# Designing a nanobody against a Gemmatimonadota CoA-binding protein

Target, a CoA-binding protein from a Gemmatimonadota bacterium: MGEVHHIAVVGLSRNLEKPARRVPSYLAAKGYDVIPVNPNAERLLGRVSSPNLESVKGTIDLVLIFRPDADAGSLIEQAVHHPEKPAIWLQTGIRSVPEVDAARAEGRTVVQDLCIFRVHRALMD

Starting nanobody, numbered sequentially along the chain: QVQLQESGGGLVQAGGSLRLSCAASGSISDDSIAGWYRQAPGKQREFVAISINELAFHAGSVKGRFTISRDNAKNTVYLQMNSLEPEDTAVYYCNVEQGNTDYWGQGTQVTVSA

Modelled complex:
């Protein structure tokens, strides 16, 4: 069972009302190491944002993806080839692409079409 | 309908270990969300640990001491609790979310004496 602590969040939003901001903000408040990845922002959650996943250095346990289906395949492939070999999490409404099947065939854990907020029920229910 | 029954609680001295089990009356799928929560007297229920697939998430206060695991073939969720402290004293509840339905056990008491 793989413990999650270092989370690279691809598509972390500046917009406080979006799930792509609210969910990472909650994770940061709970003590997770939230690493923002967004090429269109310099800073997010008080941290320098990485322009892409490949430029993130250090330990990554999980890649959390808020990007639409059209972008998800490329991001999954980037995560599969990342030296830290992270698990992959596709948020609600982002689903089944051939790249999910390929990532699982490479031995990666992939969760899809699920809000990570559901894991921390004390705030959701 | 799935029913959950916790066991393995009891009285233990500080520094000791307990293993909680949560037996489900039906199948638990790999992608279900399984977890442990606890509630001490006069406090709100708090998150302890959750697993989904091969991933685990633990509350900061128990990280390194507690480990969630599951055996879906036996329809059972476990919480291994090591290095117990008096502050871990609480009723521990098992939870499984599956098929858009949320299942809770009735709880098992864990008491850690100094």
């Amino acid at each position: 069972m793989g413990e999650v602590h270092h989370i690279a969040v691809v598509g972390l939003s500046r917009n406080l009302e979006k799930p792509a901001r609210r969910v990472p903000s909650y994770l940061a408040a709970k003590g997770y190491d939230v690493i923002p990845v967004n090429p269109n922002a310099e800073r997010l959650l008080g941290r320098v944002s990485s322009p892409n996943l490949e430029s993130v250095k250090g330990t990554i346990d999980l890649v959390l993806i808020f990007r639409p289906d059209a972008d998800a395949g490329s991001l999954i492939e980037q995560a599969v080839h990342h030296p830290e070999k992270p698990a992959i999490w596709l948020q609600t409404g982002i689903r089944s692409v051939p790249e999910v099947d390929a990532a699982r065939a490479e031995g990666r854990t992939v969760v899809q079409d699920l809000c990570i907020f559901r894991v921390h029920r004390a705030l959701m229910d | 309908q799935v029913q959950l029954q916790e066991s393995g609680g009891g009285l233990v001295q500080a520094g000791g270990s307990l293993r909680l089990s949560c037996a489900a009356s039906g199948s638990i799928s790999d992608d279900s969300i399984a977890g442990w929560y606890r509630q001490a007297p006069g406090k709100q229920r708090e998150f302890v640990a959750i697993s989904i697939n091969e991933l685990a998430f633990h509350a900061g206060s128990v990280k390194g001491r507690f480990t969630i695991s599951r055996d879906n073939a036996k329809n059972t969720v476990y919480l291994q609790m090591n290095s117990l402290e008096p502050e871990d004293t609480a009723v521990y509840y098992c939870n499984v979310e599956q098929g858009n339905t949320d299942y809770w056990g009735q709880g098992t008491q864990v008491t850690v004496s100094a």

All structures and binding outcomes here came from computation, and none was measured.

## CDR3 and CDR1

By the model's reckoning, N100G made a far weaker binder than the starting design. Asn100, in CDR3, had no steady target contact, yet the variant had no reliable pose. Glycine may have loosened the loop, but the contacts offered no explanation.

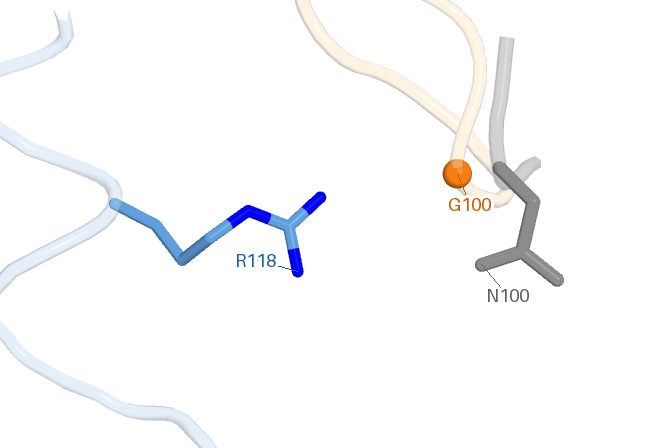
N100G overlaid on the earlier pose near target Arg118, with the old side chain gray, the new one orange and target residues blue. Only one of the repeated predictions is pictured each time, with dashes for its possible hydrogen bonds; the description keeps to bonds found in a majority of the models.

A34V/T101R was predicted to perform much worse than the starting design. Neither Ala34 in CDR1 nor Thr101 in CDR3 had held a steady contact, and the variant could not be placed with confidence, leaving the cause unclear.

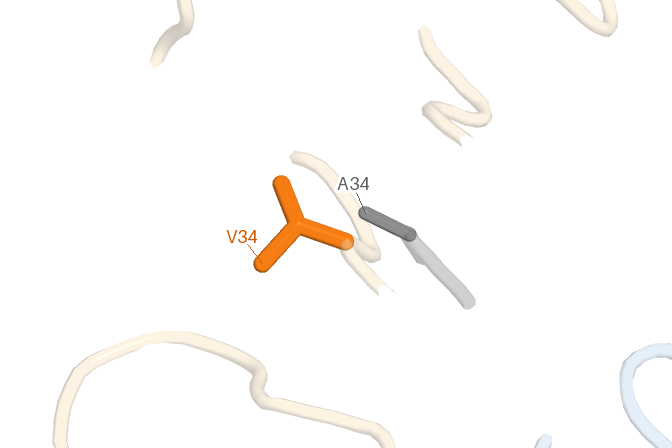
A34V, with no target residue close enough to draw.

## The hydrophobic side chains of CDR2

With L55I/F57L/D102E, modelled binding deteriorated sharply. In CDR2, Leu55 had rested on target Val4, Ala87, Trp89 and Thr109, and Phe57 on Val4, Tyr32, Trp89, Ile116 and Val119. CDR3's Asp102 had formed a salt bridge with target Arg121. No convincing pose emerged, and any of these conservative mutations could have been responsible.

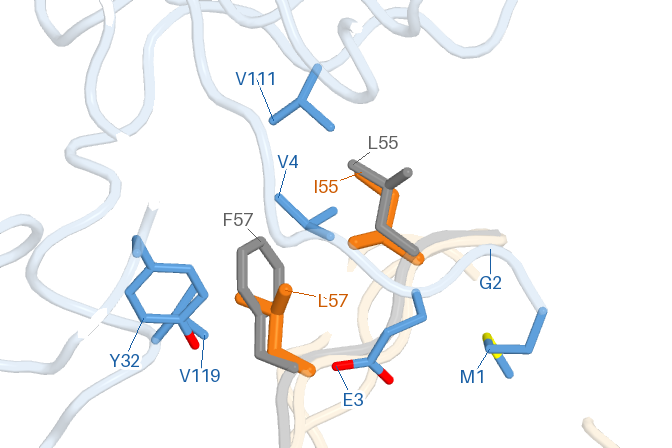
L55I and F57L overlaid on the earlier pose, among target residues including Val4, Tyr32, Val111 and Val119.

The next variant, L55I/F57L/N95L, also brought a large predicted decline. Asn95 in CDR3 had only grazed target Arg121, and again there was no dependable pose. The shared L55I/F57L pair was the natural suspect: branching nearer the backbone and removing an aromatic ring could both spoil a close hydrophobic fit.

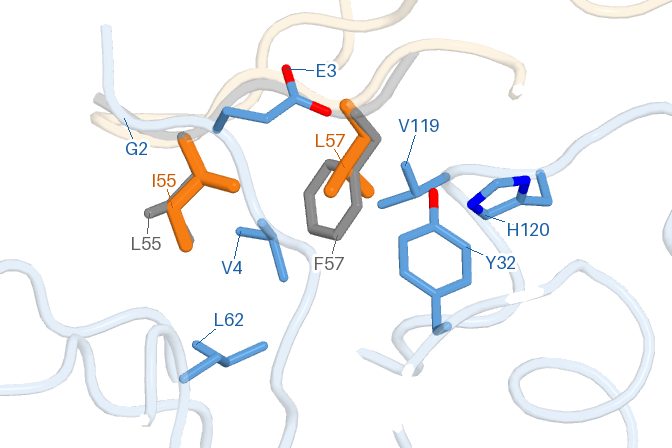
L55I and F57L overlaid on the earlier pose, near target residues including Val4, Tyr32, Leu62 and His120.

Under I52V, computed affinity moved downward. Ile52 in CDR2 had leaned on target Trp89, and the valine variant gave no trustworthy pose. In this background the missing carbon may have mattered. The starting design remained the current lead.

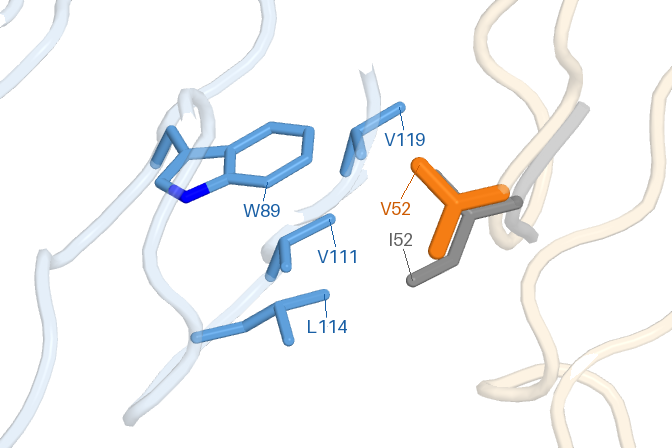
I52V beside target Trp89, Val111, Leu114 and Val119.

## CDR2 and the target's C-terminal end

The model judged N53I/E97R/D102S a far stronger binder, and it became the current lead. In CDR3, Glu97 had formed salt bridges with target Arg118 and Arg121, and Asp102 with Arg121. Now Arg97 hydrogen-bonded to the target's Leu123 backbone, and both it and Ser102 lay against Met124. In CDR2, Asn53 had merely brushed target Met1 and Thr109 through Val111, whereas Ile53 packed against Thr109.

Framework Tyr37 gained a hydrogen bond to the target's Val119 backbone and contact with Ala122, and Ile52 reached Val111. Glu54 lost its hydrogen bond to target Thr109, and Leu55 its contact with Trp89. Packing and backbone bonds apparently outweighed exposed salt bridges, though no single mutation could be credited.

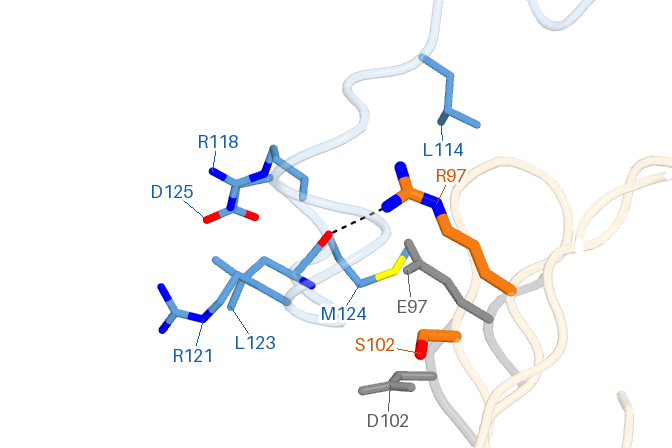
E97R and D102S near target residues including Arg118, Arg121, Leu123 and Met124.

## CDR2 along the target's N-terminus and strands

S51V was expected to perform far worse than the current lead. Ser51 in CDR2 had sat against target Met1, and the variant lacked a credible pose. Valine may have been too bulky there, or the loop may have needed the hydroxyl.

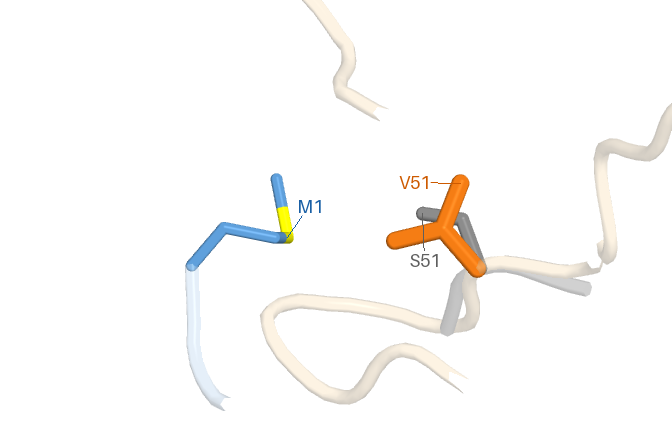
S51V beside target Met1.

For E54P/L55I/G99A, predicted binding fell steeply, with no reliable pose. Glu54 had made a main-chain hydrogen bond with target Gly2, Leu55 had packed against Val4, Ala87 and Thr109, and CDR3's Gly99 had skimmed Met124. Proline has no amide hydrogen and restricts the backbone, so it could have disrupted the pairing, but L55I was also suspect.

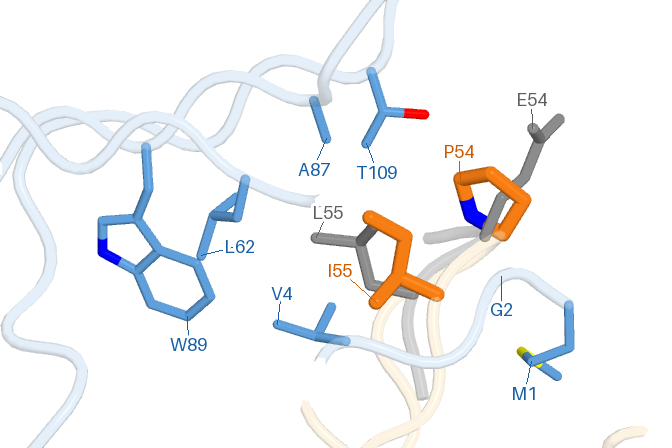
L55I and E54P overlaid on the earlier pose, near target residues including Gly2, Val4, Ala87 and Thr109.

The I52V/T101S variant brought a computed improvement and became the current lead. Val52 kept target Trp89 but gave up Val111, while Ser101, like the threonine before it, scarcely reached Met124. Tyr37 gained a hydrogen bond to the target's His120 backbone. Since I52V alone had fared worse earlier, its effect seemed to depend on T101S or on the intervening mutations.

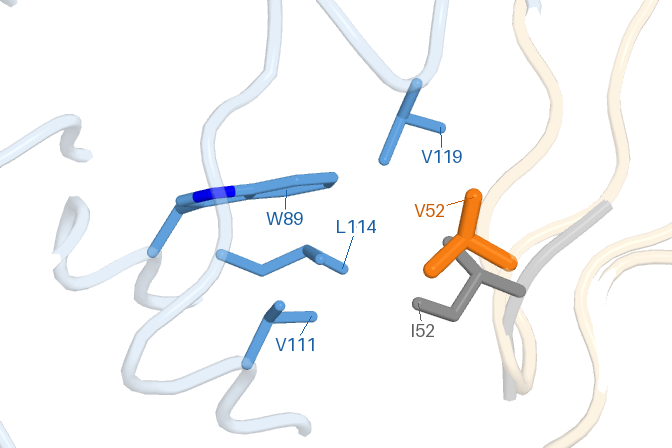
I52V with target Trp89, Val111, Leu114 and Val119.

Under V52I/N100G/S101T, modelled affinity dropped. Ile52 regained target Val111 and Leu55 regained Trp89, but positions 100 and 101 lost their faint contact with Met124, and Arg97 lost its bond to the Leu123 backbone. Extra CDR2 packing apparently did not compensate for a looser CDR3. Because N100G accompanied the two reversions, their effect remained unresolved.

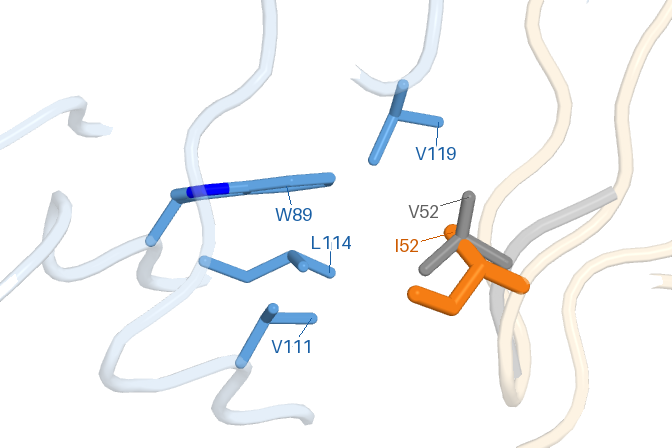
V52I with target Trp89, Val111, Leu114 and Val119.

By the model's estimate, L55S/H58L bound far more weakly than the current lead, and in a different pose. Ser55 left leucine's site on target Val4, Ala87 and Thr109 and only brushed Val111 and Leu114. His58 had packed against and hydrogen-bonded to target Glu3, whereas Leu58 found no steady partner. A hydrophobic anchor and a polar contact had gone together, probably dislodging the loop.

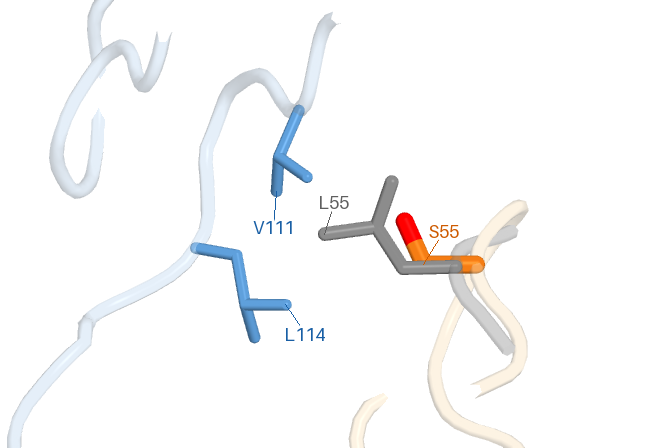
L55S near target Val111 and Leu114, with the old binder overlaid on the new pose.

I53D/L55E/N100L performed much worse in the prediction and gave no convincing pose. Ile53 and Leu55 had both lain against target Thr109, Leu55 also against Val4 and Ala87, while Asn100 had only grazed Met124. Burying carboxylates on this largely nonpolar surface was probably costly, though the mutations were not separated.

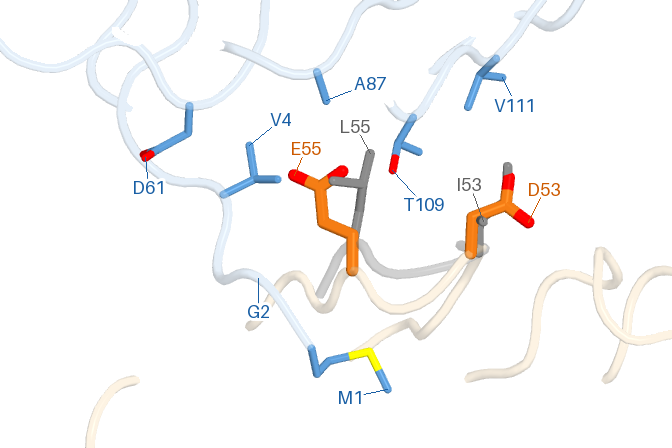
L55E and I53D overlaid on the earlier pose, near target residues including Val4, Asp61, Ala87 and Thr109.

## The aromatic pocket and its surroundings

With F57Y/S102A, computed binding deteriorated greatly. Phe57 had nestled among target Val4, Tyr32, Leu62, Trp89 and Ile116, and Ser102 had touched Met124. The variant could not be placed reliably. Adding a hydroxyl in that hydrophobic pocket looked the likelier problem, although position 102 lost one at the same time.

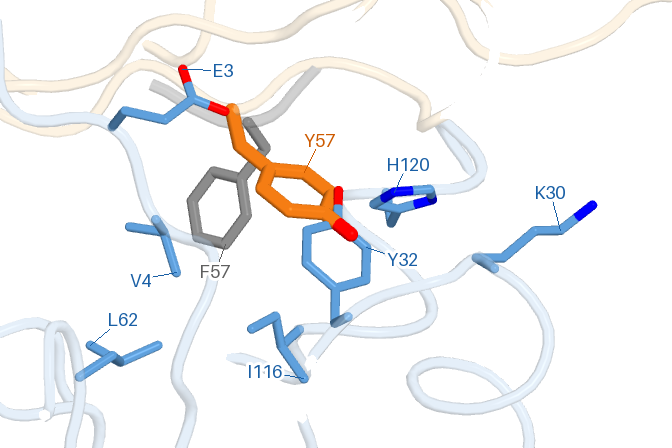
F57Y overlaid on the earlier pose, among target residues including Val4, Tyr32, Leu62 and Ile116.

A56G produced a large predicted decline. Gly56 retained alanine's main-chain hydrogen bonds to target Gly2 and Val4 but lost the packing against Met1. Those bonds alone were evidently insufficient: the methyl group probably both covered Met1 and steadied CDR2.

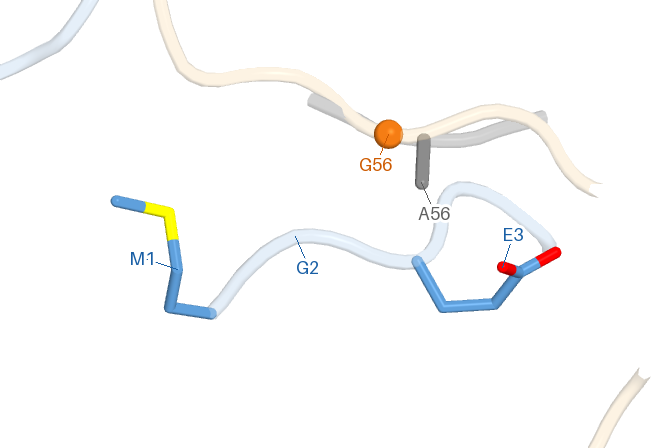
A56G beside target Met1, Gly2 and Glu3.

Under I33F, expected affinity fell a long way. In CDR1, Phe33 kept isoleucine's contact with target Val119 and added Leu114, while Leu55 picked up Trp89 and Phe57 picked up Val119. However, Phe57 lost Leu62, Tyr37 and Arg97 lost their bonds to the target's His120 and Leu123 backbones, and Arg97 approached the like-charged Arg118. The larger ring seemed to have shifted the interface unfavorably.

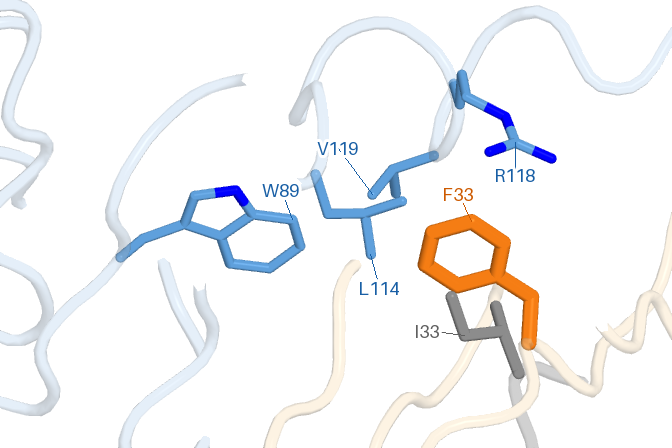
I33F near target Trp89, Leu114, Arg118 and Val119.

The model rated F57Y alone a far weaker binder than the current lead. The pose changed, and Tyr57 left phenylalanine's pocket, instead hydrogen-bonding to the target's Gly2 backbone and resting on Leu123. The added hydroxyl was thus enough to cause a large loss, presumably because the pocket offered it no room or no partner.

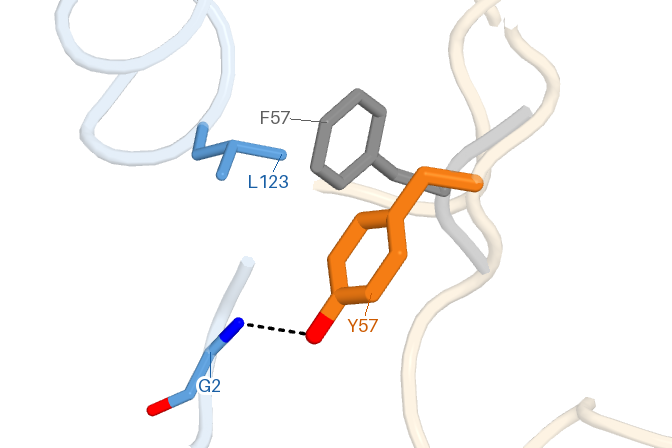
F57Y near target Gly2 and Leu123, with the old binder overlaid on the new pose.

A56T was predicted to perform better and became the current lead. Thr56 preserved the packing on target Met1 and the main-chain bonds to Gly2 and Val4. Ile50 and Phe57 gained contact with target His120, and Glu54 with Thr109, although framework Lys63 lost its hydrogen bond to His5. Threonine favors an extended backbone, so it may have steadied the pairing that glycine loosened.

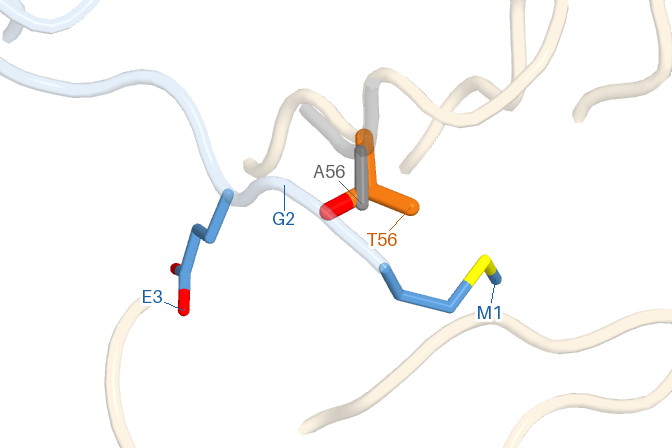
A56T beside target Met1, Gly2 and Glu3.

## What the target wants from a binder

The best design carried I52V/N53I/A56T/E97R/T101S/D102S. It had a confidently modelled interface and was predicted to bind far better than the start.

Its sequence: QVQLQESGGGLVQAGGSLRLSCAASGSISDDSIAGWYRQAPGKQREFVAISVIELTFHAGSVKGRFTISRDNAKNTVYLQMNSLEPEDTAVYYCNVRQGNSSYWGQGTQVTVSA

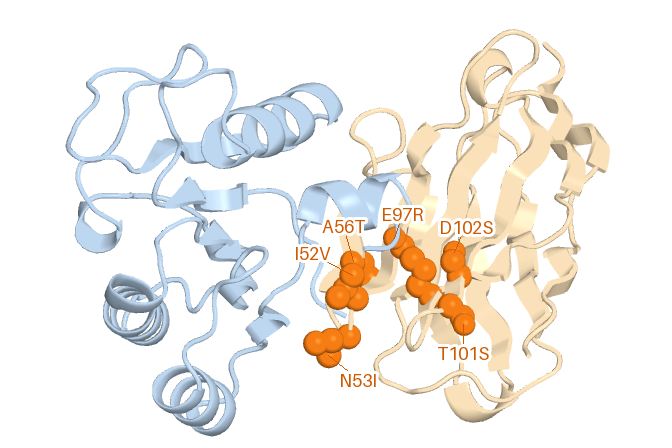
The final complex, with the target pale blue, the binder pale orange and side chains that differ from the start as orange spheres.

The predictions favored an interface carried mainly by CDR2. Binder positions 54 and 56 paired with the backbone of target Gly2 and Val4, with threonine preferred to alanine at 56, and alanine to glycine. Phe57 supplied an unsubstituted aromatic ring to the pocket around target Tyr32, Leu62, Trp89 and Ile116. Aliphatic side chains at 52, 53 and 55 covered Trp89, Thr109 and Ala87, while His58 gave Glu3 a polar partner. Every variant replacing Leu55 fared much worse, although none changed it alone.

Along the target's C-terminal end, the models favored Ile33 against Val119, Tyr37 bonded to the backbone, and Arg97 and Ser102 against Met124. The original acidic pair and its salt bridges were dispensable, at least alongside N53I.

The predictions argued against tyrosine at 57, glycine at 56, valine at 51, phenylalanine at 33 and, less certainly, acids at 53 and 55 or proline at 54. They also favored keeping Asn100 despite its minimal contact, and judging position 52 in the context of the other mutations.